Side-chain edits in a minibinder designed against MsrA

Target, peptide methionine sulfoxide reductase MsrA from Entomoplasmatales: MKEIILAAGCFWGTQAYFDRTTGIVKTEVGYANGNKDSITYQEVCKGNTNFVEVCKVIFDESKITFEKLLEDFFSIINPTLLNRQGNDIGTQYRTGIYYNGDDKSFFEEKVISKISQLEEKLSKKVYTEFLPLQKYVKAEEYHQKYLDKNPNGYCHIDITKAK

Starting binder, an 80-residue miniprotein: SRLERELRRYERLYEIAFDAEDFYSIRINRIEAMQERGEASAEILRRYEFYKKRFFGLIGIRYEAKKEINRLREEIEALQ

Computed backbone of the complex, before any changes:
């Protein structure tokens, strides 16, 4: 089992997508790498805390490779946008891949290689971050599995494409 | 201009919805804390569902306002 923290814009859709992905064992949504020990959704929405909306993903390496997980992640974002995904504008909607310090060597080469491939293919800078996870706050329970609880809720990620 | 007046209307709607969300979020968070302690009665859980419905409805309104704000700001910028 490995854990990676993914920022793909709105975390409602990010969680719904990865909950439907084969090999994903557990997901949780939260806020990462901001400047406080405790934070609420309303405070994050103000856009001045540096927290990013994230989905913590635990995956079974025997059922999904990290390379496949990276392909899935990049398939649901536009990695050439700075601080924006779709109509969600703000630093809380930036894209990123965050690792626990003990796992850096497992992820680093794969992520750097994928970003290099994308920059060459797109002829554009990729703004997706690759950084250590420094701070994580679990989001409020009513945000957990939001689209399962609210199937008609808004999401600009097409969760039906998850495999 | 007309675009600027329309933008201000959506900015106000966003702000109103955001403030109203705060009322419900406090009550939802309080009930979630009660659930973690095993203290939530059936009546409290019915209130929880009601507050969540109102809260998510307001989020939907605020999100639609944000879409229009973004669109209008881009249109106004393109005219400058």
């Amino acid at each position: 089992m490995k854990e990676i923290i993914l920022a793909a814009g709105c975390f409602w859709g990010t969680q719904a997508y990865f909950d439907r992905t084969t090999g994903i064992v557990k997901t949780e949504v939260g806020y990462a790498n901001g400047n406080k020990d405790s934070i609420t959704y309303q405070e994050v929405c103000k856009g001045n805390t540096n927290f990013v909306e994230v989905c913590k993903v635990i995956f079974d390496e025997s059922k999904i490779t990290f390379e496949k997980l990276l392909e899935d992640f990049f398939s649901i974002i536009n990695p050439t946008l700075l601080n924006r995904q779709g109509n969600d504008i703000g630093t809380q909607y930036r894209t990123g891949i965050y690792y626990n310090g003990d796992d850096k060597s497992f992820f680093e080469e794969k992520v750097i290689s994928k970003i290099s491939q994308l920059e060459e293919k797109l002829s554009k800078k990729v703004y997706t971050e690759f950084l250590p996870l420094q701070k994580y706050v679990k989001a409020e329970e009513y945000h957990q599995k939001y689209l399962d609880k609210n199937p008609n809720g808004y999401c600009h990620i097409d969760i039906t494409k998850a495999k | 201009s007309r675009l600027e007046r329309e933008l201000r209307r959506y900015e106000r709607l966003y702000e109103i919805a955001f403030d109203a969300e705060d009322f419900y979020s406090i009550r939802i968070n309080r009930i979630e804390a009660m659930q973690e302690r095993g203290e939530a009665s059936a009546e409290i859980l019915r209130r929880y569902e009601f507050y969540k419905k109102r809260f998510f409805g307001l989020i939907g309104i605020r999100y639609e306002a944000k879409k229009e704000i973004n669109r209008l700001r881009e249109e106004i910028e393109a005219l400058q």

The site combined the target's aromatic residues Trp12, Tyr41, Tyr142, Tyr146 and Tyr154 with a helical stretch from Gln42 to Lys46 and a polar loop carrying Arg84 and Asn87. The binder addressed it with two helices. All structures and binding effects described here were predicted by computation, not measured. Each mutant was made from, and compared with, the best design so far, termed the incumbent.

Mutant 1. Binder phenylalanine 18 was changed to methionine and glutamate 21 to alanine. In helix 1, Phe18 had rested against target Gln42, Cys45 and Lys46, with a backbone hydrogen bond to Gln42, which Glu21 only grazed. The variant showed essentially unchanged predicted binding and was not retained. Neither new residue kept a steady contact, but added packing by binder Phe55 and Phe56 may have compensated.

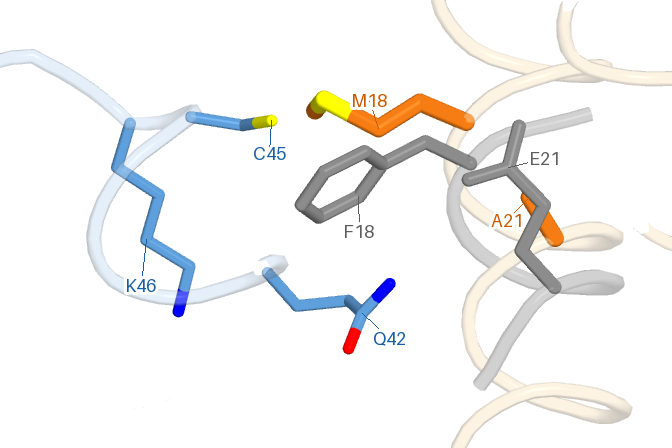
Phenylalanine 18 to methionine and glutamate 21 to alanine beside target Gln42, Cys45 and Lys46, with old side chains gray, new ones orange and target residues blue. Each close-up shows one of several predicted models, with close polar atoms joined by dashes; the description keeps to bonds found in a majority of the models.

Mutant 2. Binder isoleucine 28, which lay against target Tyr142 from helix 1, was changed to leucine. Computed affinity increased greatly, and this mutant became the incumbent. Leu28 kept the contact, while binder Asn29 gained a hydrogen bond to Tyr142, and Glu32 and Lys52 packed against the same ring. Moving the side-chain branch away from the backbone probably let these neighbours settle around the tyrosine.

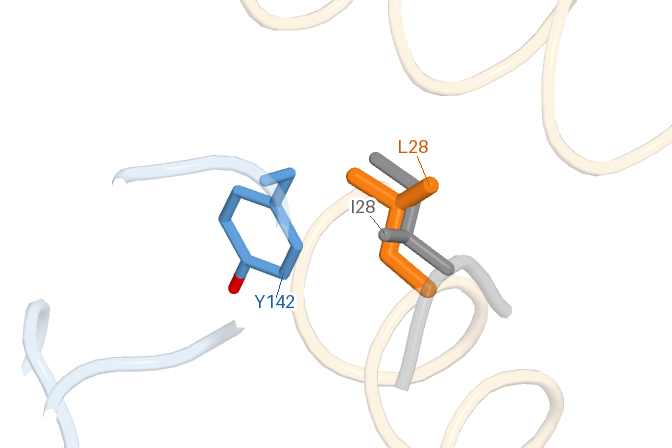
Isoleucine 28 to leucine beside target Tyr142.

Mutant 3. Binder asparagine 29, now hydrogen-bonded to target Tyr142, was changed to tyrosine. The edit brought a steep decline in predicted binding and was discarded. The complex could not be modelled reliably, so its contacts were unknown. A large ring may have been unable to fit where the small amide had bonded.

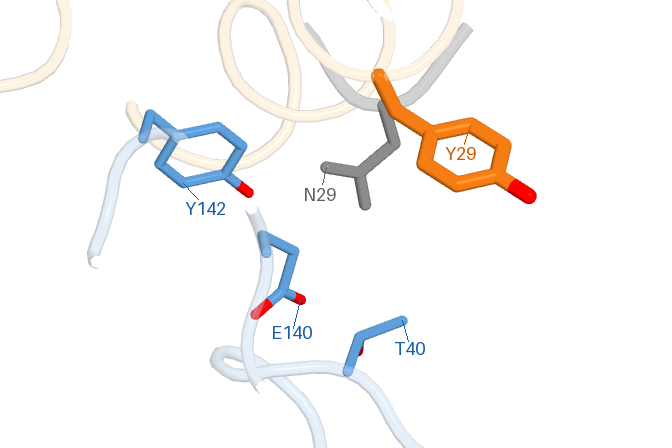
Asparagine 29 to tyrosine near target Thr40, Glu140 and Tyr142.

Mutant 4. Binder phenylalanine 56, in helix 2, was changed to methionine. Its ring had contacted target Tyr146 and Asn150. So edited, the binder was expected to bind far less strongly, and the incumbent stood. Met56 reached target Tyr142 and Tyr146, but binder Phe55 lost contact with target His143 and binder Lys66 lost its salt bridge to target Asp88. A flexible chain was presumably a poor substitute for a rigid ring on this aromatic surface.

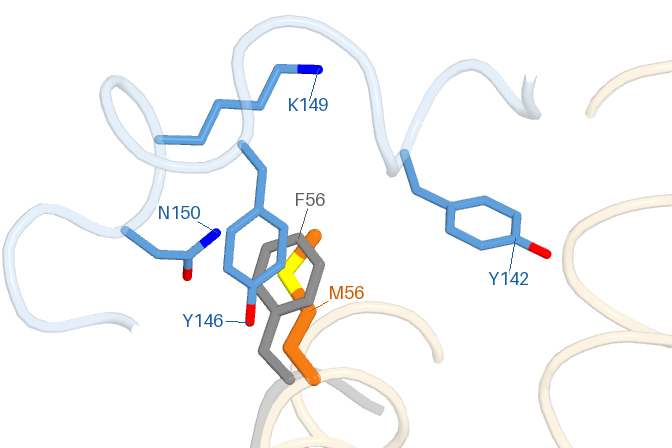
Phenylalanine 56 to methionine among target Tyr142, Tyr146, Lys149 and Asn150.

Mutant 5. Binder phenylalanine 18 was changed to tyrosine and tyrosine 63 to methionine. Phe18 had touched target Gln42, Cys45 and Lys46; Tyr63, in helix 2, had packed against target Tyr154 and Asn87 and hydrogen-bonded to the latter. The variant showed about the same modelled binding and was not adopted. Tyr18 bonded to the Gln42 backbone, and Met63 contacted target Trp12 and Tyr154. These gains may have balanced the loss of the Asn87 bond and the Lys66 salt bridge.

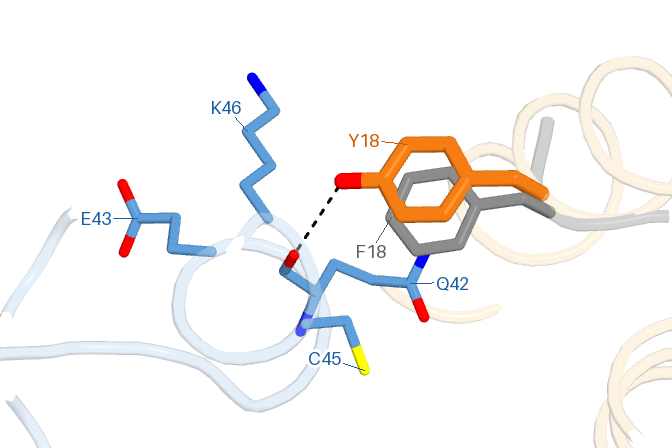
Phenylalanine 18 to tyrosine beside target Gln42, Glu43, Cys45 and Lys46.

Mutant 6. In binder helix 2, phenylalanine 55 was changed to tyrosine and isoleucine 59 to valine. Phe55 had sat among target Tyr41, Tyr142 and His143, and Ile59 against target Trp12. Predicted affinity increased relative to the incumbent, and both edits were carried forward. Tyr55 still packed on Tyr142 and His143 and added hydrogen bonds to target Gln42 and His143, while Val59 stayed on Trp12. Binder Tyr63 gained a bond to target Tyr93, and binder Arg62 lost one to Tyr41. The added hydroxyl was a plausible cause, although the edits were not separated.

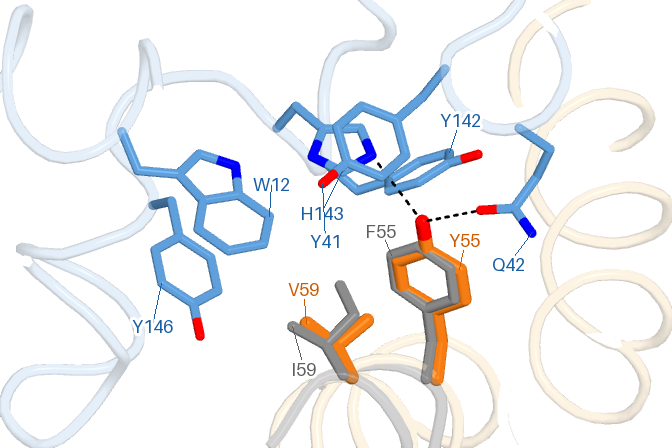
Phenylalanine 55 to tyrosine and isoleucine 59 to valine among target Trp12, Tyr41, Gln42, Tyr142 and His143.

Mutant 7. Binder phenylalanine 18 was changed to histidine and serine 25 to leucine. Both had touched target Gln42 from helix 1, with Phe18 also covering Cys45 and Lys46. The result was a sharp fall in computed binding, and neither edit was kept. No dependable binding arrangement emerged. Leucine may have crowded Gln42, or histidine may have been too polar, but the contributions could not be distinguished.

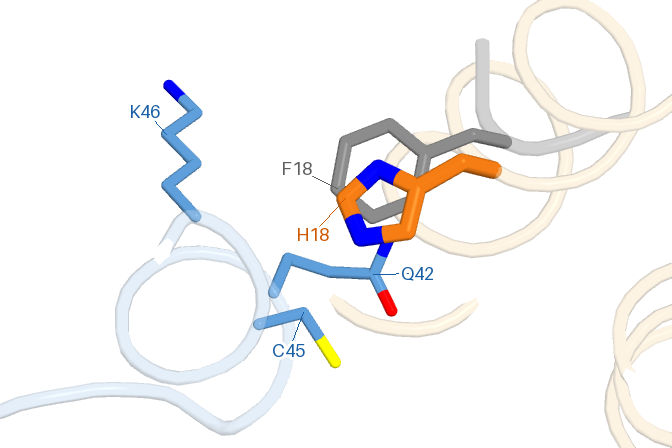
Phenylalanine 18 to histidine, with the mutant laid onto the earlier design's pose, near target Gln42, Cys45 and Lys46.

Mutant 8. Binder valine 59 was changed to tryptophan and lysine 66 to threonine. In helix 2, Val59 had contacted target Trp12, and Lys66 had formed a salt bridge with target Asp88. With these edits the binder was predicted to bind much more strongly, and it became the incumbent. Trp59 packed against target Trp12, Tyr41 and Tyr154 and hydrogen-bonded to Tyr41, whereas Thr66 only brushed target Asn87. Binder Glu21 and Asp22 also engaged target Gln42, Glu21 through a hydrogen bond. The indole probably filled an aromatic hollow well enough to outweigh the lost salt bridge and lost hydrogen bonds from binder Tyr63 and Asn70, though it was not tested alone.

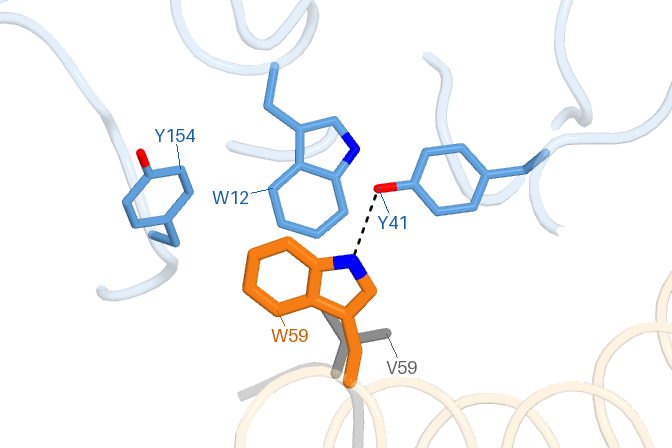
Valine 59 to tryptophan among target Trp12, Tyr41 and Tyr154.

Mutant 9. Binder leucine 28 was changed to serine and glutamate 32 to leucine. Both had touched target Tyr142, and Glu32 had also lain along Glu140 and Glu141, hydrogen-bonding to the backbone of Glu141 and Tyr142. The variant showed severely reduced predicted binding and was set aside. Both new residues still met Tyr142, but the backbone bonds vanished, as did contacts from binder Glu21 and Ser25 to target Gln42. Leucine cannot replace a carboxylate's hydrogen bonds and serine offers little nonpolar surface, so either edit could have contributed.

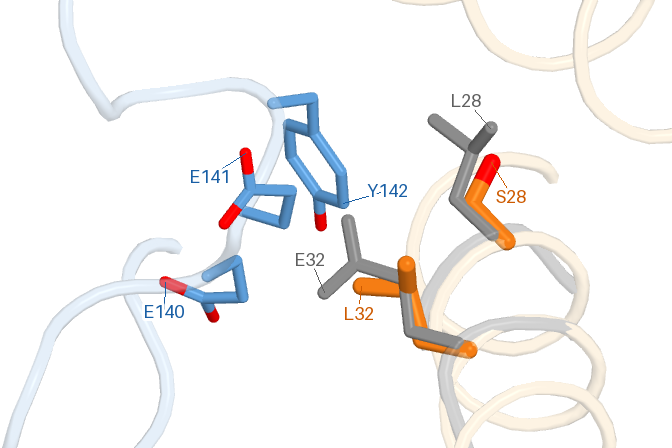
Glutamate 32 to leucine and leucine 28 to serine beside target Glu140, Glu141 and Tyr142.

Mutant 10. Binder leucine 28, packed against target Tyr142, was changed to tryptophan. Modelled affinity decreased drastically, leaving the incumbent in place. The mutant could not be positioned on the target with confidence. Taken with the isoleucine and serine variants, this suggested a closely fitted space that suited leucine's shape and could not take an indole.

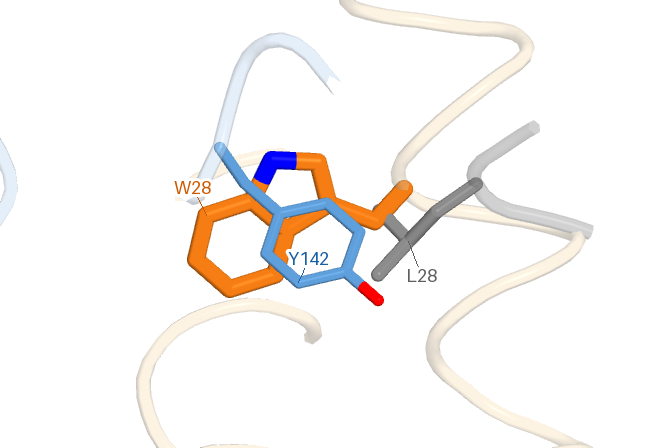
Leucine 28 to tryptophan beside target Tyr142.

Mutant 11. Binder glutamate 21 was changed to lysine and tyrosine 63 to histidine. Glu21 had packed against and hydrogen-bonded to target Gln42, and Tyr63 had leaned on target Tyr154. The pair gave a large decline in expected binding and was dropped. The modelled complex was too uncertain to interpret. Charge reversal near Gln42 or a smaller, more polar ring beside Tyr154 might have been responsible.

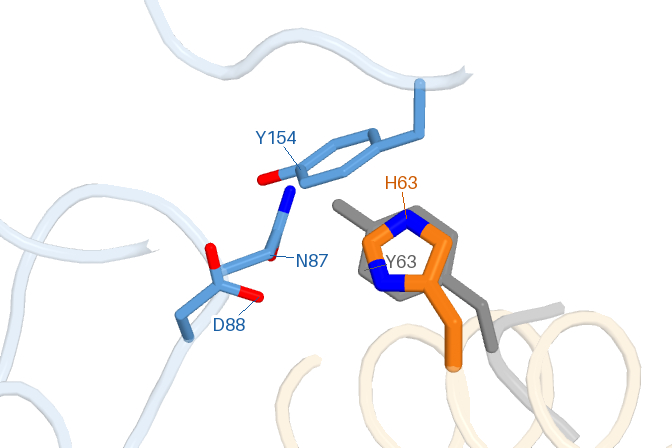
Tyrosine 63 to histidine, with the mutant laid onto the earlier design's pose, near target Asn87, Asp88 and Tyr154.

Mutant 12. In binder helix 2, tyrosine 48 was changed to leucine and phenylalanine 56 to valine. Tyr48 had only skimmed target Glu141 and Tyr142, while Phe56 had packed against target Trp12, Tyr142 and Tyr146. This binder was computed to bind far less strongly and was not retained. Leu48 made no lasting contact, Val56 hardly reached the target, and hydrogen bonds from binder Glu21 and Asn29 disappeared. Loss of the ring at 56 was the likelier cause, since methionine alone had also fared poorly there.

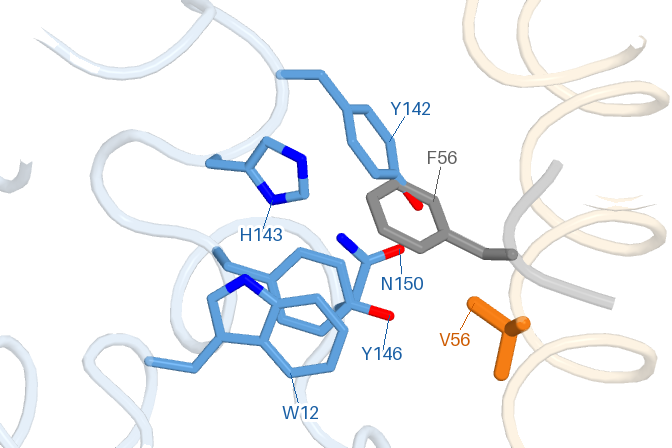
Phenylalanine 56 to valine among target Trp12, Tyr142, His143, Tyr146 and Asn150.

Mutant 13. Binder tyrosine 55 was changed to alanine. It had hydrogen-bonded to target Gln42 and His143 and packed against Tyr142 and His143. The variant showed greatly reduced modelled binding, and the incumbent remained. The binder shifted on the target, leaving Ala55 in faint contact with target Leu82, and binder Ser25, Asn29 and Glu32 lost contacts with Gln42 or Tyr142. By bridging two parts of the site, Tyr55 had apparently helped to hold helix 1 in place as well.

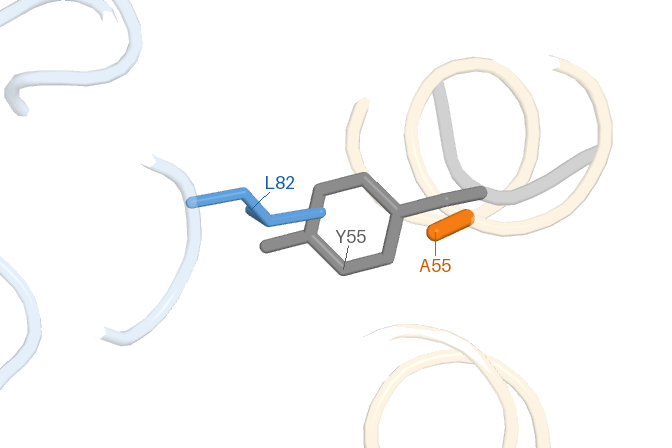
Tyrosine 55 to alanine near target Leu82, with the old binder laid onto the new pose.

Mutant 14. Binder phenylalanine 18 was changed to leucine and aspartate 22 to alanine. Both had contacted target Gln42, and Phe18 had also touched Lys46. Predicted affinity decreased relative to the incumbent, and the edits were discarded. Both new residues still met Gln42, with Leu18 exchanging Lys46 for Cys45. Binder Ser25 traded packing on Gln42 for a hydrogen bond, and binder Lys67 left target Asn87. These modest rearrangements did not clearly explain the decline.

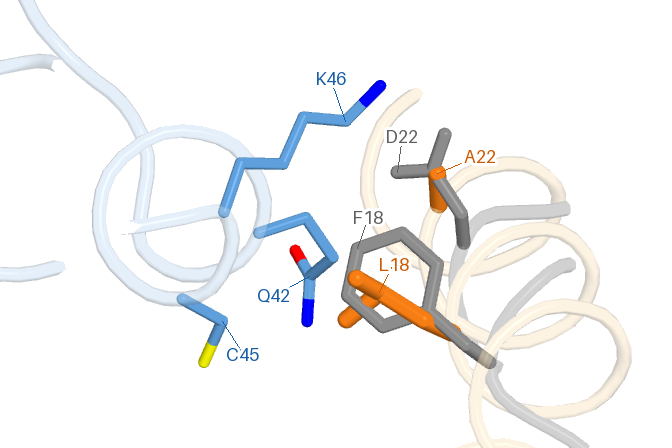
Phenylalanine 18 to leucine and aspartate 22 to alanine beside target Gln42, Cys45 and Lys46.

Mutant 15. Binder arginine 62 was changed to serine and tyrosine 63 to arginine. Arg62 had made only glancing contact with target Tyr41 and Cys45, and Tyr63 had rested on target Tyr154. The edits produced a decline in computed binding and were not kept. Ser62 had no steady partner, whereas Arg63 packed against and hydrogen-bonded to Tyr154 and formed a salt bridge with target Asp88. The new polar contacts may not have repaid the cost of immobilising and desolvating arginine, or Arg62 may have mattered more than it appeared.

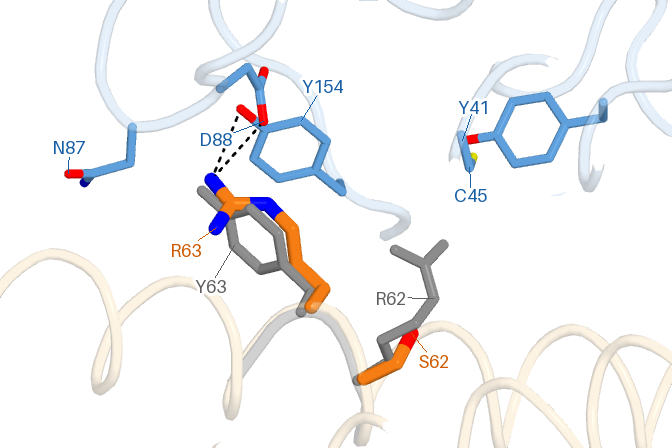
Tyrosine 63 to arginine and arginine 62 to serine near target Tyr41, Cys45, Asn87, Asp88 and Tyr154.

Mutant 16. Binder tryptophan 59 was changed to isoleucine and arginine 62 to tryptophan. Trp59 had contacted target Trp12, Tyr41 and Tyr154, with a hydrogen bond to Tyr41; Arg62 had lightly touched Tyr41 and Cys45. The edited binder was expected to bind much less strongly, and the incumbent was kept. Ile59 retained Trp12 and Tyr41 but lost Tyr154 and the hydrogen bond, and Trp62 packed only against Cys45. Binder Asp22 and Ser25 also left target Gln42. An indole at 62 seemingly could not replace one within the aromatic cluster.

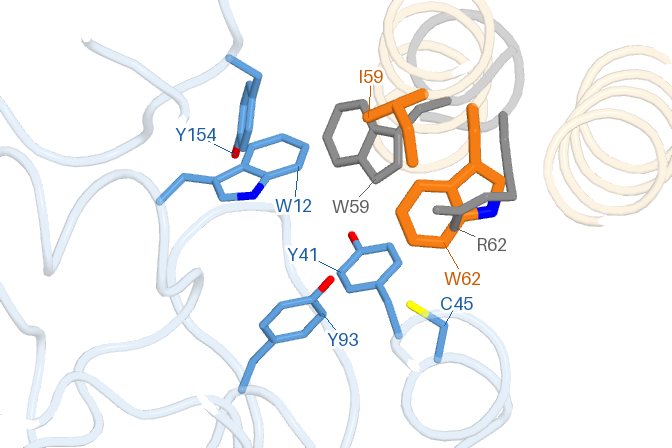
Tryptophan 59 to isoleucine and arginine 62 to tryptophan among target Trp12, Tyr41, Cys45, Tyr93 and Tyr154.

The best design overall was mutant 8, which differed from the start by isoleucine 28 to leucine, phenylalanine 55 to tyrosine, isoleucine 59 to tryptophan (by way of valine) and lysine 66 to threonine. Its predicted binding was far better than that of the starting binder, and its interface was modelled with confidence.

Final binder: SRLERELRRYERLYEIAFDAEDFYSIRLNRIEAMQERGEASAEILRRYEFYKKRYFGLWGIRYEATKEINRLREEIEALQ

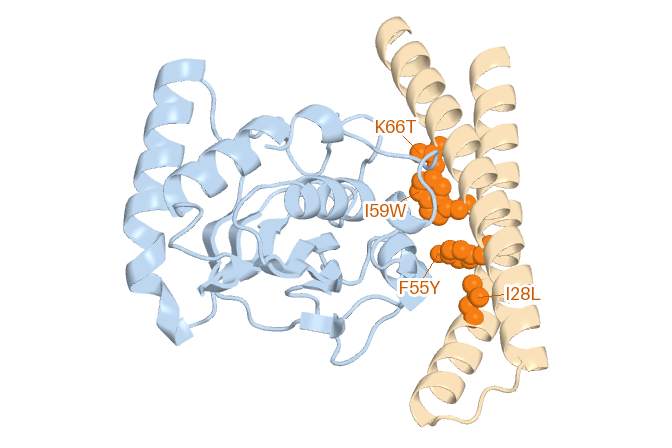
The whole final complex, with the target pale blue, the binder pale orange and side chains that differ from the start as orange spheres.

The predictions favored a binder that met this target's aromatic surface with rings from helix 2: tyrosine at 55 to bond to target Gln42 and His143, phenylalanine at 56 against Trp12, Tyr142 and Tyr146, and tryptophan at 59 among Trp12, Tyr41 and Tyr154. In helix 1 they favored a close fit around target Tyr142, with leucine at 28, a small hydrogen-bonding amide at 29 and glutamate at 32 to engage the backbone. Binder Glu21, Asp22 and Ser25 bordered target Gln42, while Asn70 and Glu74 tied down the target loop at Asn87 and Arg84, although none of these was tested alone. Positions 18 and 63 accepted some substitutions in paired edits without predicted gain, and a salt bridge to target Asp88 appeared dispensable. The predictions argued against bulky rings at 28 or 29, against removing the rings at 55, 56 or 59, and against assuming that extra polar contacts would strengthen binding.